Mutations in a minibinder against a gamma carbonic anhydrase family protein

The binder covers a surface of loops and short strands, with the start of a helix at one edge, on a gamma carbonic anhydrase family protein from Oscillospiraceae. Valine, proline and glycine make up much of this patch, and charged residues border it. The structures and binding outcomes below are all predictions, with no experimental measurement behind them.

Target sequence: MEKEFQGRFPVVHPQARVAETAVLVGDVQVDAKANIWYSAVLRGDTGAIRIGEETSIQDNVTCHCEPDQPLLVGKKVTVGHNAVIHGCTIEDRCLIGMGAILLNGCVIGTGSIVGAGALVTQNTVIPPGSLALGSPARVVRALRPEEDAALDDDAAEYQFLMGQLPEQGGA

Starting binder sequence: GRRLTKEEKDALLAEAREEMHELYEEAGSSEAFWEKYFPDFDPDDPDDPDDPDNPFAEYLTRAALLYLQMGIITPEQFDAYLAQ

The predicted pose of the binder on its target:
């Protein structure tokens, strides 16, 4: 479901896939091959939301922001089930664990993993290639080579899964 | 020597993040990137997020330092960035 807000309507690339039960409102841009799953909410009413190419916004993810703190999600990011991402920047090739909470102004550097259920507090900066865990989240180490590889595998898996979805928009 | 506007800080930070992304890609792995740019990190003593010496708070500062070293920003612009 896509809804206008104050003259802004979501812009979804033709190669992106948006589940029928997902809700997109206002200033939302979804780039090529991004996949937005069931019951996700991307509400771009108070600020901009940008979802990069090949990024997965999984089931029941909540995306919101503030007027001067847009939500910027890079390419090939996996945002796990039930995560809350709010007014933050997630750079390319990150994995946001299911149920994680990312607060305003935080930055997840490229190639990083935020653990399941982690709370990344306001304005926290996670360097590239980091594993961050806990509430509040702390970086505990660099990613291991197998974790680096798994980021690409996760993105590729969702590219495969989105291709299995039935055609949407049929009454 | 003037305070940077929000727009100028945001633009500088965006450029710094892009540079750090390139340096990460050049390193070829997360471990190689960390060994080069965060050699003093102690995995057995994780940083407190509220600690002003937290190296993760330094990510944006590290990027700005690279721009200063490359001559893209002046020392005054760097100091203004840190004065947040």
């Amino acid at each position: 479901m896509e809804k206008e807000f104050q003259g802004r309507f979501p812009v979804v690339h033709p190669q992106a896939r948006v589940a029928e039960t997902a809700v997109l409102v206002g200033d939302v841009q979804v780039d090529a091959k991004a996949n937005i799953w069931y019951s996700a909410v991307l509400r771009g009413d108070t600020g901009a939301i940008r979802i990069g190419e090949e990024t997965s916004i999984q089931d029941n993810v909540t995306c919101h922001c503030e007027p001067d703190q847009p939500l910027l999600v890079g390419k090939k990011v996996t945002v796990g089930h039930n995560a809350v991402i709010h007014g933050c920047t997630i750079e390319d090739r990150c994995l946001i664990g299911m149920g994680a909470i990312l607060l305003n102004g935080c930055v997840i550097g490229t190639g990083s993993i935020v653990g399941a259920g982690a709370l990344v507090t306001q304005n926290t900066v996670i360097p590239p290639g980091s594993l961050a865990l806990g509430s509040p989240a702390r970086v505990v180490r660099a990613l291991r080579p197998e974790e680096d590889a798994a980021l690409d595998d996760d993105a590729a898996e969702y590219q495969f899964l989105m291709g299995q979805l039935p055609e949407q928009g049929g009454a | 020597g003037r305070r940077l506007t929000k727009e100028e800080k945001d633009a500088l930070l965006a450029e710094a993040r892009e540079e750090m992304h390139e340096l990460y890609e050049e390193a070829g792995s997360s471990e190689a990137f960390w060994e080069k740019y965060f050699p003093d990190f102690d995995p057995d003593d994780p940083d407190d997020p509220d600690d002003p010496d937290n190296p993760f708070a330094e990510y944006l500062t590290r990027a700005a330092l690279l721009y200063l070293q490359m001559g893209i920003i002046t020392p005054e612009q760097f100091d203004a960035y840190l004065a947040q």

The binder is a helical protein of 84 residues. Each candidate carries mutations in the binder and is compared with the baseline, the best design so far, which is initially the starting sequence.

1. The first candidate has alanine in place of Ser30 and phenylalanine in place of Pro49. Ser30, in helix 2, touches target Gly129 and Leu143 and hydrogen-bonds to target Asp148 through both backbone and side chain; Pro49, in a loop, rests on target Arg138. The pair is predicted to be harmless, and the baseline stands. Ala30 keeps Gly129 and the backbone bond, while Phe49 moves to target Pro127 and Val139. New nonpolar contact may offset the loss of the hydroxyl.

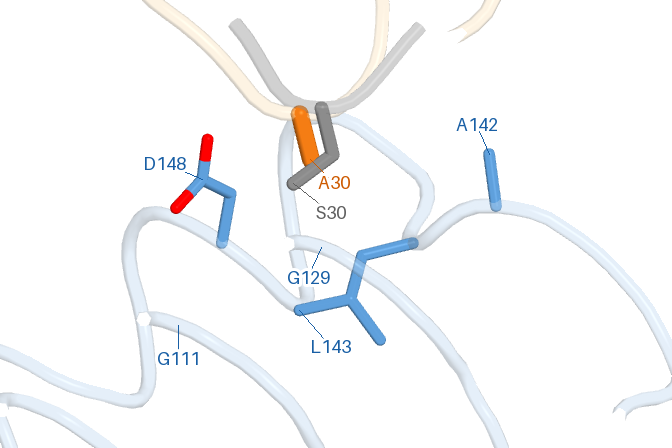
Alanine in place of Ser30 near target Gly129, Leu143 and Asp148, with the old side chain gray, the new one orange and target residues blue. Dashes in these pictures mark polar contacts in a single prediction; the discussion ignores those that don't recur across predictions.

2. Phenylalanine is put in place of Trp34, a helix 2 residue that hydrogen-bonds to the backbone of target Pro128 and lies against target Ser130, Val139, Arg141 and Ala142. Computed binding is about level, so the mutation is not kept. Phe34 cannot donate the hydrogen bond but preserves the packing, which appears sufficient in this baseline.

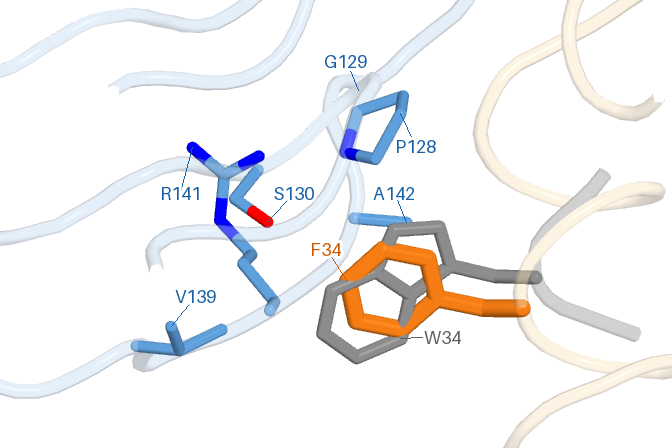
Phenylalanine in place of Trp34, with target Pro128, Ser130, Val139, Arg141 and Ala142.

3. This candidate has alanine in place of Pro46, a loop residue with no steady target contact, and tyrosine in place of Phe56, which packs from helix 3 against target Pro127 and Val139. Predicted binding hardly changes, and the baseline stays. Ala46 reaches target Arg138 and binder Pro43 meets target Val140, whereas Tyr56 only grazes target Val125 and binder Arg17 loses its salt bridge to target Glu91. The gains and losses may cancel.

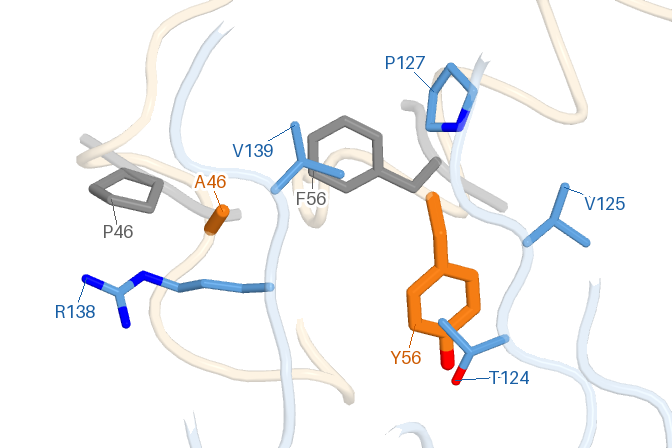
Tyrosine in place of Phe56 and alanine in place of Pro46, with target Val125, Pro127, Arg138 and Val139.

4. Serine in place of Asp47 accompanies phenylalanine in place of Tyr59. Asp47, in the loop, has no regular partner on the target, while Tyr59, in helix 3, covers target Val125, Pro127 and Pro128. The mutations are predicted to be harmless but bring no gain, and neither is retained. Ser47 brushes target Arg138 and Phe59 makes no lasting contact, which suggests that the packing of Tyr59 is dispensable.

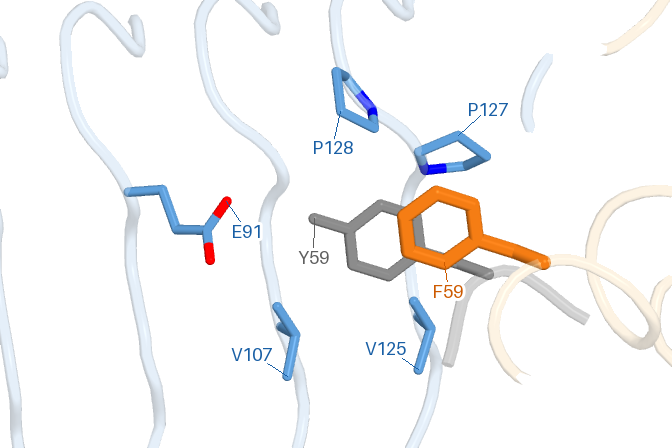
Phenylalanine in place of Tyr59, with target Val125, Pro127 and Pro128.

5. Helix 2 receives lysine in place of Glu31, which touches target Pro145, and leucine in place of Phe33, which touches target Pro128. Computed binding goes down, and the candidate is dropped. Its position on the target is too uncertain for contacts to be assigned. Either the charge reversal or the loss of an aromatic ring against proline could be responsible.

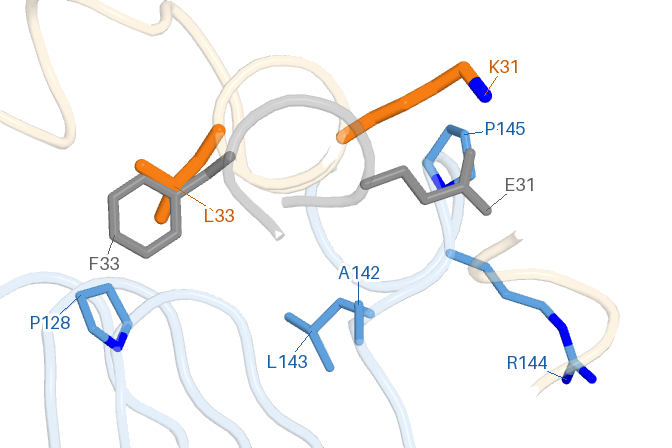
Lysine in place of Glu31 and leucine in place of Phe33, with target Pro128 and Pro145.

6. Phenylalanine in place of Leu60 is combined with glutamate in place of Ala63. Leu60, in helix 3, touches target Val125; Ala63, in helix 4, has no steady contact. The pair is predicted to improve binding greatly, and this candidate becomes the baseline. Phe60 packs against target Pro127 and Val139 and forms a backbone-to-backbone hydrogen bond with Val125, against which Glu63 now lies. Binder Met20 gains target Pro128 and Trp34 gains Pro127, although Trp34 leaves Ser130 and Arg141 and the Arg17 salt bridge is lost. Fuller coverage of the nonpolar patch is a plausible cause, but the credit cannot be divided between the mutations.

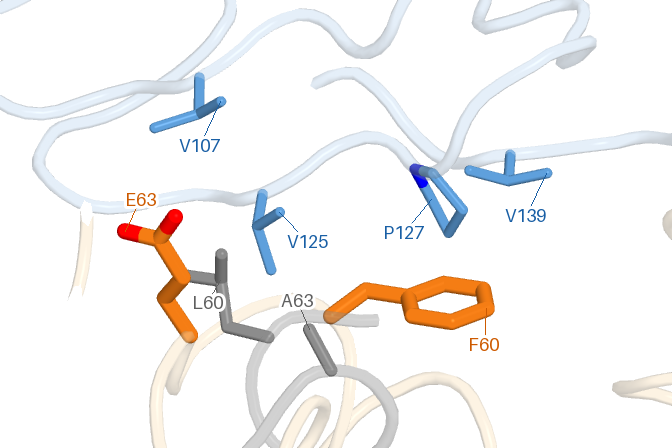
Phenylalanine in place of Leu60 and glutamate in place of Ala63, with target Val125, Pro127 and Val139 and the old binder superposed on the new pose.

7. The next candidate has leucine in place of Tyr24 and lysine in place of Glu63. Tyr24 extends from helix 1 over target Thr110, Pro128 and Gly129, and Glu63 lies on target Val125. Together they are predicted to be very harmful, and both are discarded. No reliable bound arrangement emerges. Leucine may cover the proline and glycine less well than a flat ring does, or the reversed charge at position 63 may be at fault.

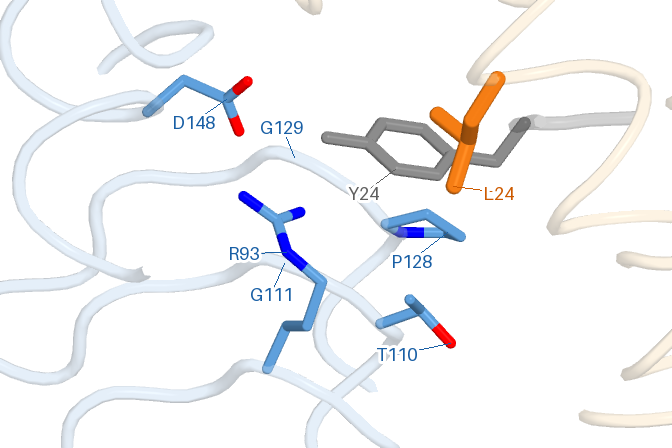
Leucine in place of Tyr24, with target Thr110, Pro128 and Gly129.

8. Aspartate is introduced in place of both Glu25, which sits in helix 1 without steady target contact, and Glu63, the neighbor of target Val125. Computed binding goes down sharply, leaving the baseline as it is. Asp63 still touches Val125 and Asp25 remains out of contact, while binder Trp34 trades target Pro127 for Ser130. These small shifts do not readily explain the loss. Aspartate favors helices less than glutamate does, which could matter at either position.

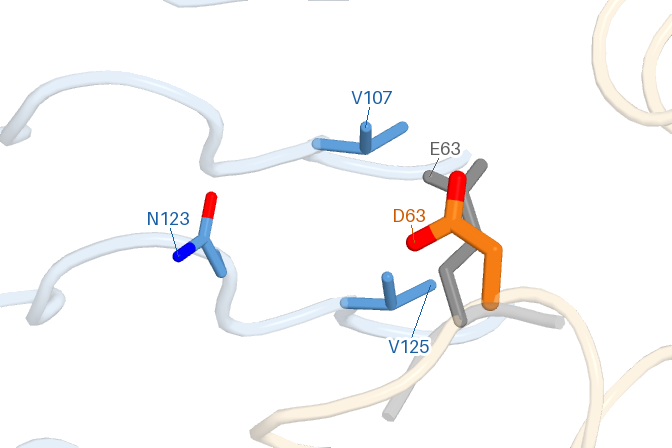
Aspartate in place of Glu63, with target Val107, Asn123 and Val125.

9. Here helix 2 carries phenylalanine in place of Ser30, the hydrogen-bond partner of target Asp148, and leucine in place of Glu31, which rests on target Pro145. The mutations are predicted to impair binding severely and are not adopted. The binder cannot be placed with confidence. Since alanine is tolerated at position 30 in candidate 1, crowding by the ring seems likelier than loss of the hydroxyl alone, though Leu31 may also contribute.

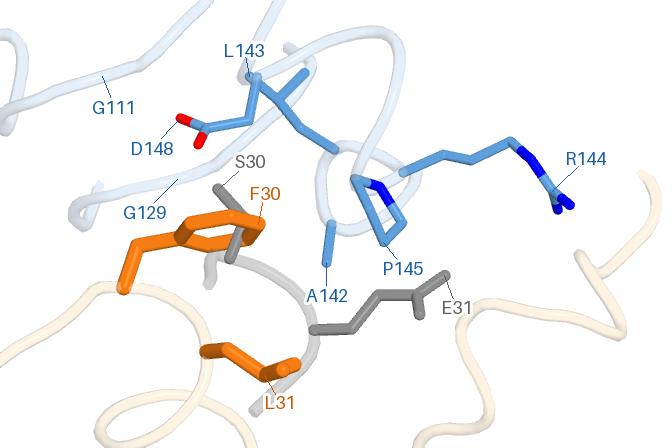
Phenylalanine in place of Ser30 and leucine in place of Glu31, with target Gly129, Leu143, Pro145 and Asp148.

10. The sole mutation is proline in place of Asp47, the loop residue that lacks a steady target contact. Computed binding goes up by a large margin, and Pro47 joins Phe60 and Glu63 in the baseline. The proline only skims target Arg138 and Val139, too little to explain the gain. It may stiffen the loop in a shape that suits the target, which the serine of candidate 4 would not do.

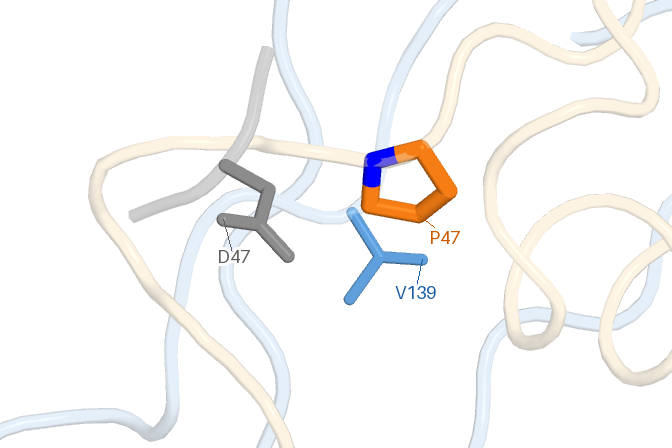
Proline in place of Asp47, with target Val139 and the old binder superposed on the new pose.

11. Asparagine in place of His21 is paired with phenylalanine in place of Trp34. His21, in helix 1, touches target Asp92 and Thr110. Trp34 now packs against target Pro127, Ser130, Val139 and Ala142 and hydrogen-bonds to the backbone at Pro128 and Gly129. The combination is predicted to be strongly harmful and is set aside. Asn21 forms hydrogen bonds to target Glu91 and Thr110, but Phe34 loses Pro127 and the backbone bonds, and binder Glu31 leaves target Pro145. The contacts cast suspicion on position 34, without isolating it.

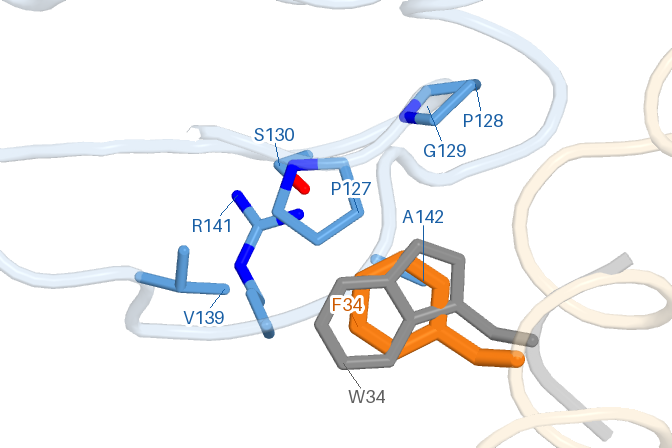
Phenylalanine in place of Trp34, with target Pro127, Pro128, Gly129, Ser130, Val139 and Ala142.

12. Phenylalanine in place of Trp34 is tried alone, altering the residue that bonds to the backbone of target Pro128 and Gly129. It is predicted to impair binding greatly, so tryptophan stays. Besides the indole's hydrogen bonds, the binder loses the contacts of Phe60 with target Val125 and Pro127, while binder Phe56 moves onto Pro127 and Val139. The same mutation is harmless in candidate 2, so tryptophan probably supports the particular arrangement of the newer baseline.

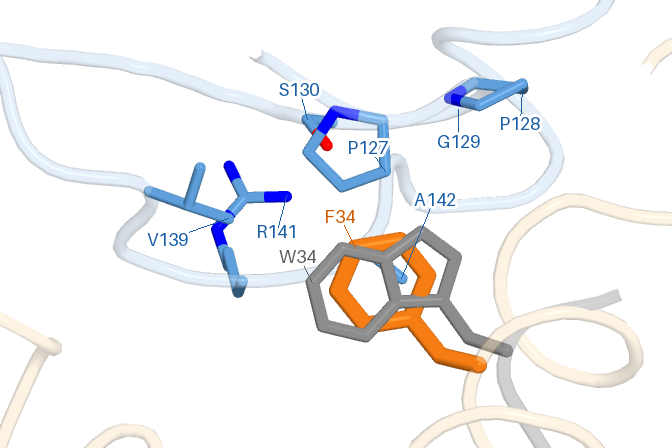
Phenylalanine in place of Trp34 as a single mutation, with target Pro127, Pro128, Gly129 and Val139.

13. Asparagine in place of His21, which lies against target Asp92 and Thr110, is also tried alone. Computed binding holds roughly steady, and the baseline keeps histidine. Hydrogen bonds from Asn21 to target Glu91 and Thr110 apparently make up for the ring's packing at this polar edge. This points to Phe34 as the cause of the loss in candidate 11.

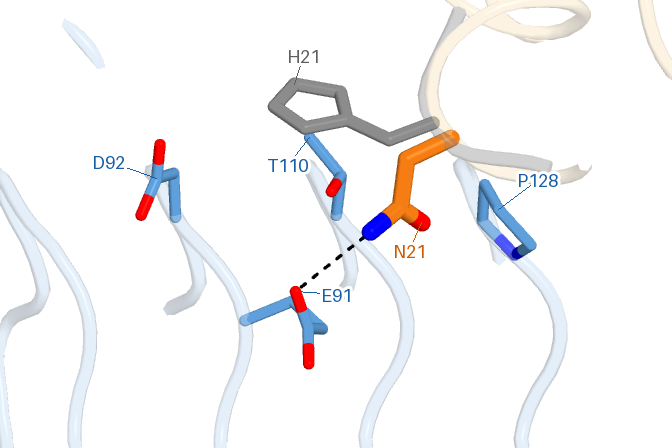
Asparagine in place of His21, with target Glu91, Asp92 and Thr110.

14. Lysine goes in place of Arg3, in a loop near the binder's N terminus with no steady target contact. The mutation is predicted to be harmful and is not carried forward. Lys3 keeps the positive charge and is likewise out of contact, so the interface offers no explanation.

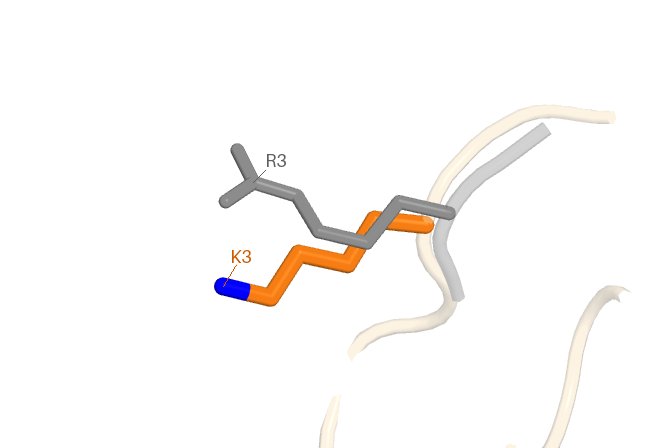
Lysine in place of Arg3, with no target residue near enough to be drawn.

15. Isoleucine is put in place of Phe60, which packs against target Pro127 and Val139 and shares a backbone hydrogen bond with target Val125. Computed binding goes down steeply, and phenylalanine is retained. Ile60 loses these contacts and just brushes target Asn123, while binder Phe56 takes up Pro127. Like the original leucine, isoleucine fails to reach Pro127 and Val139, suggesting that the site needs the ring's length and breadth as well as its hydrophobicity.

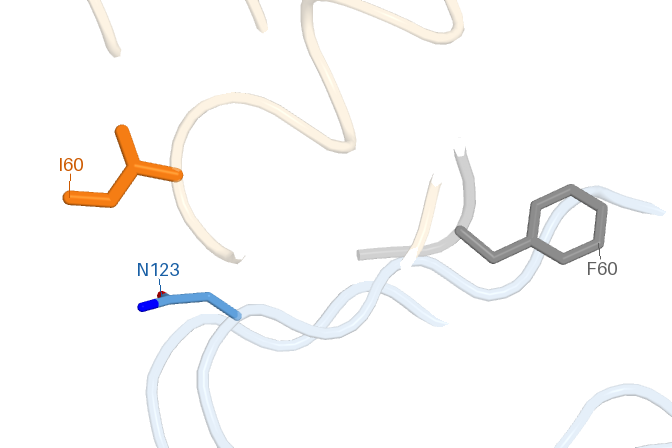
Isoleucine in place of Phe60, with target Asn123 and the old binder superposed on the new pose.

The best design is candidate 10, with proline in place of Asp47, phenylalanine in place of Leu60 and glutamate in place of Ala63. It is predicted to bind far better than the starting design, and its interface is modelled with confidence.

Final binder sequence: GRRLTKEEKDALLAEAREEMHELYEEAGSSEAFWEKYFPDFDPDDPPDPDDPDNPFAEYFTREALLYLQMGIITPEQFDAYLAQ

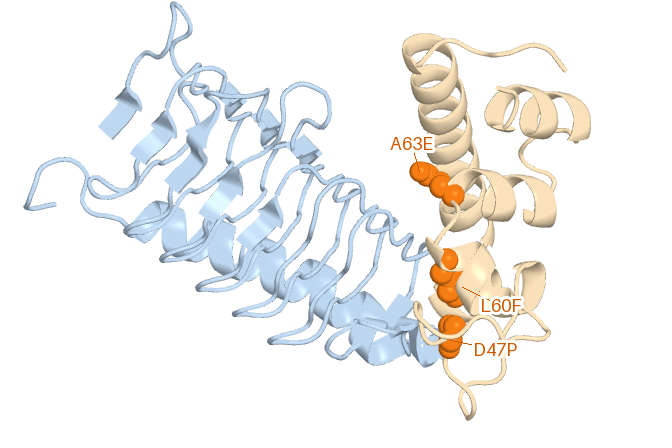
The final complex, with the target pale blue, the binder pale orange and the side chains that differ from the start as orange spheres.

The predictions favor a binder that lays aromatic side chains over target Pro127, Pro128 and Val139 and hydrogen-bonds to the nearby backbone. Binder Trp34 and Phe60 have the clearest support, as phenylalanine at 34 and isoleucine at 60 each greatly lower computed binding in the final design. Proline is favored at binder position 47, perhaps for loop shape; beside it, Asp48 forms a salt bridge with target Arg138. Binder position 21 accepts either histidine or asparagine against the target's acidic edge.

The predictions also favor keeping binder Tyr24 and Phe33 on target Pro128, a small residue at position 30 beside target Asp148, and glutamate at positions 31 and 63, though this evidence comes only from paired mutations. On the same limited evidence, bulk at 30, lysine or leucine at 31, and lysine or aspartate at 63 are best avoided. Even conservative mutations away from the interface, such as lysine in place of Arg3, can lower predicted binding.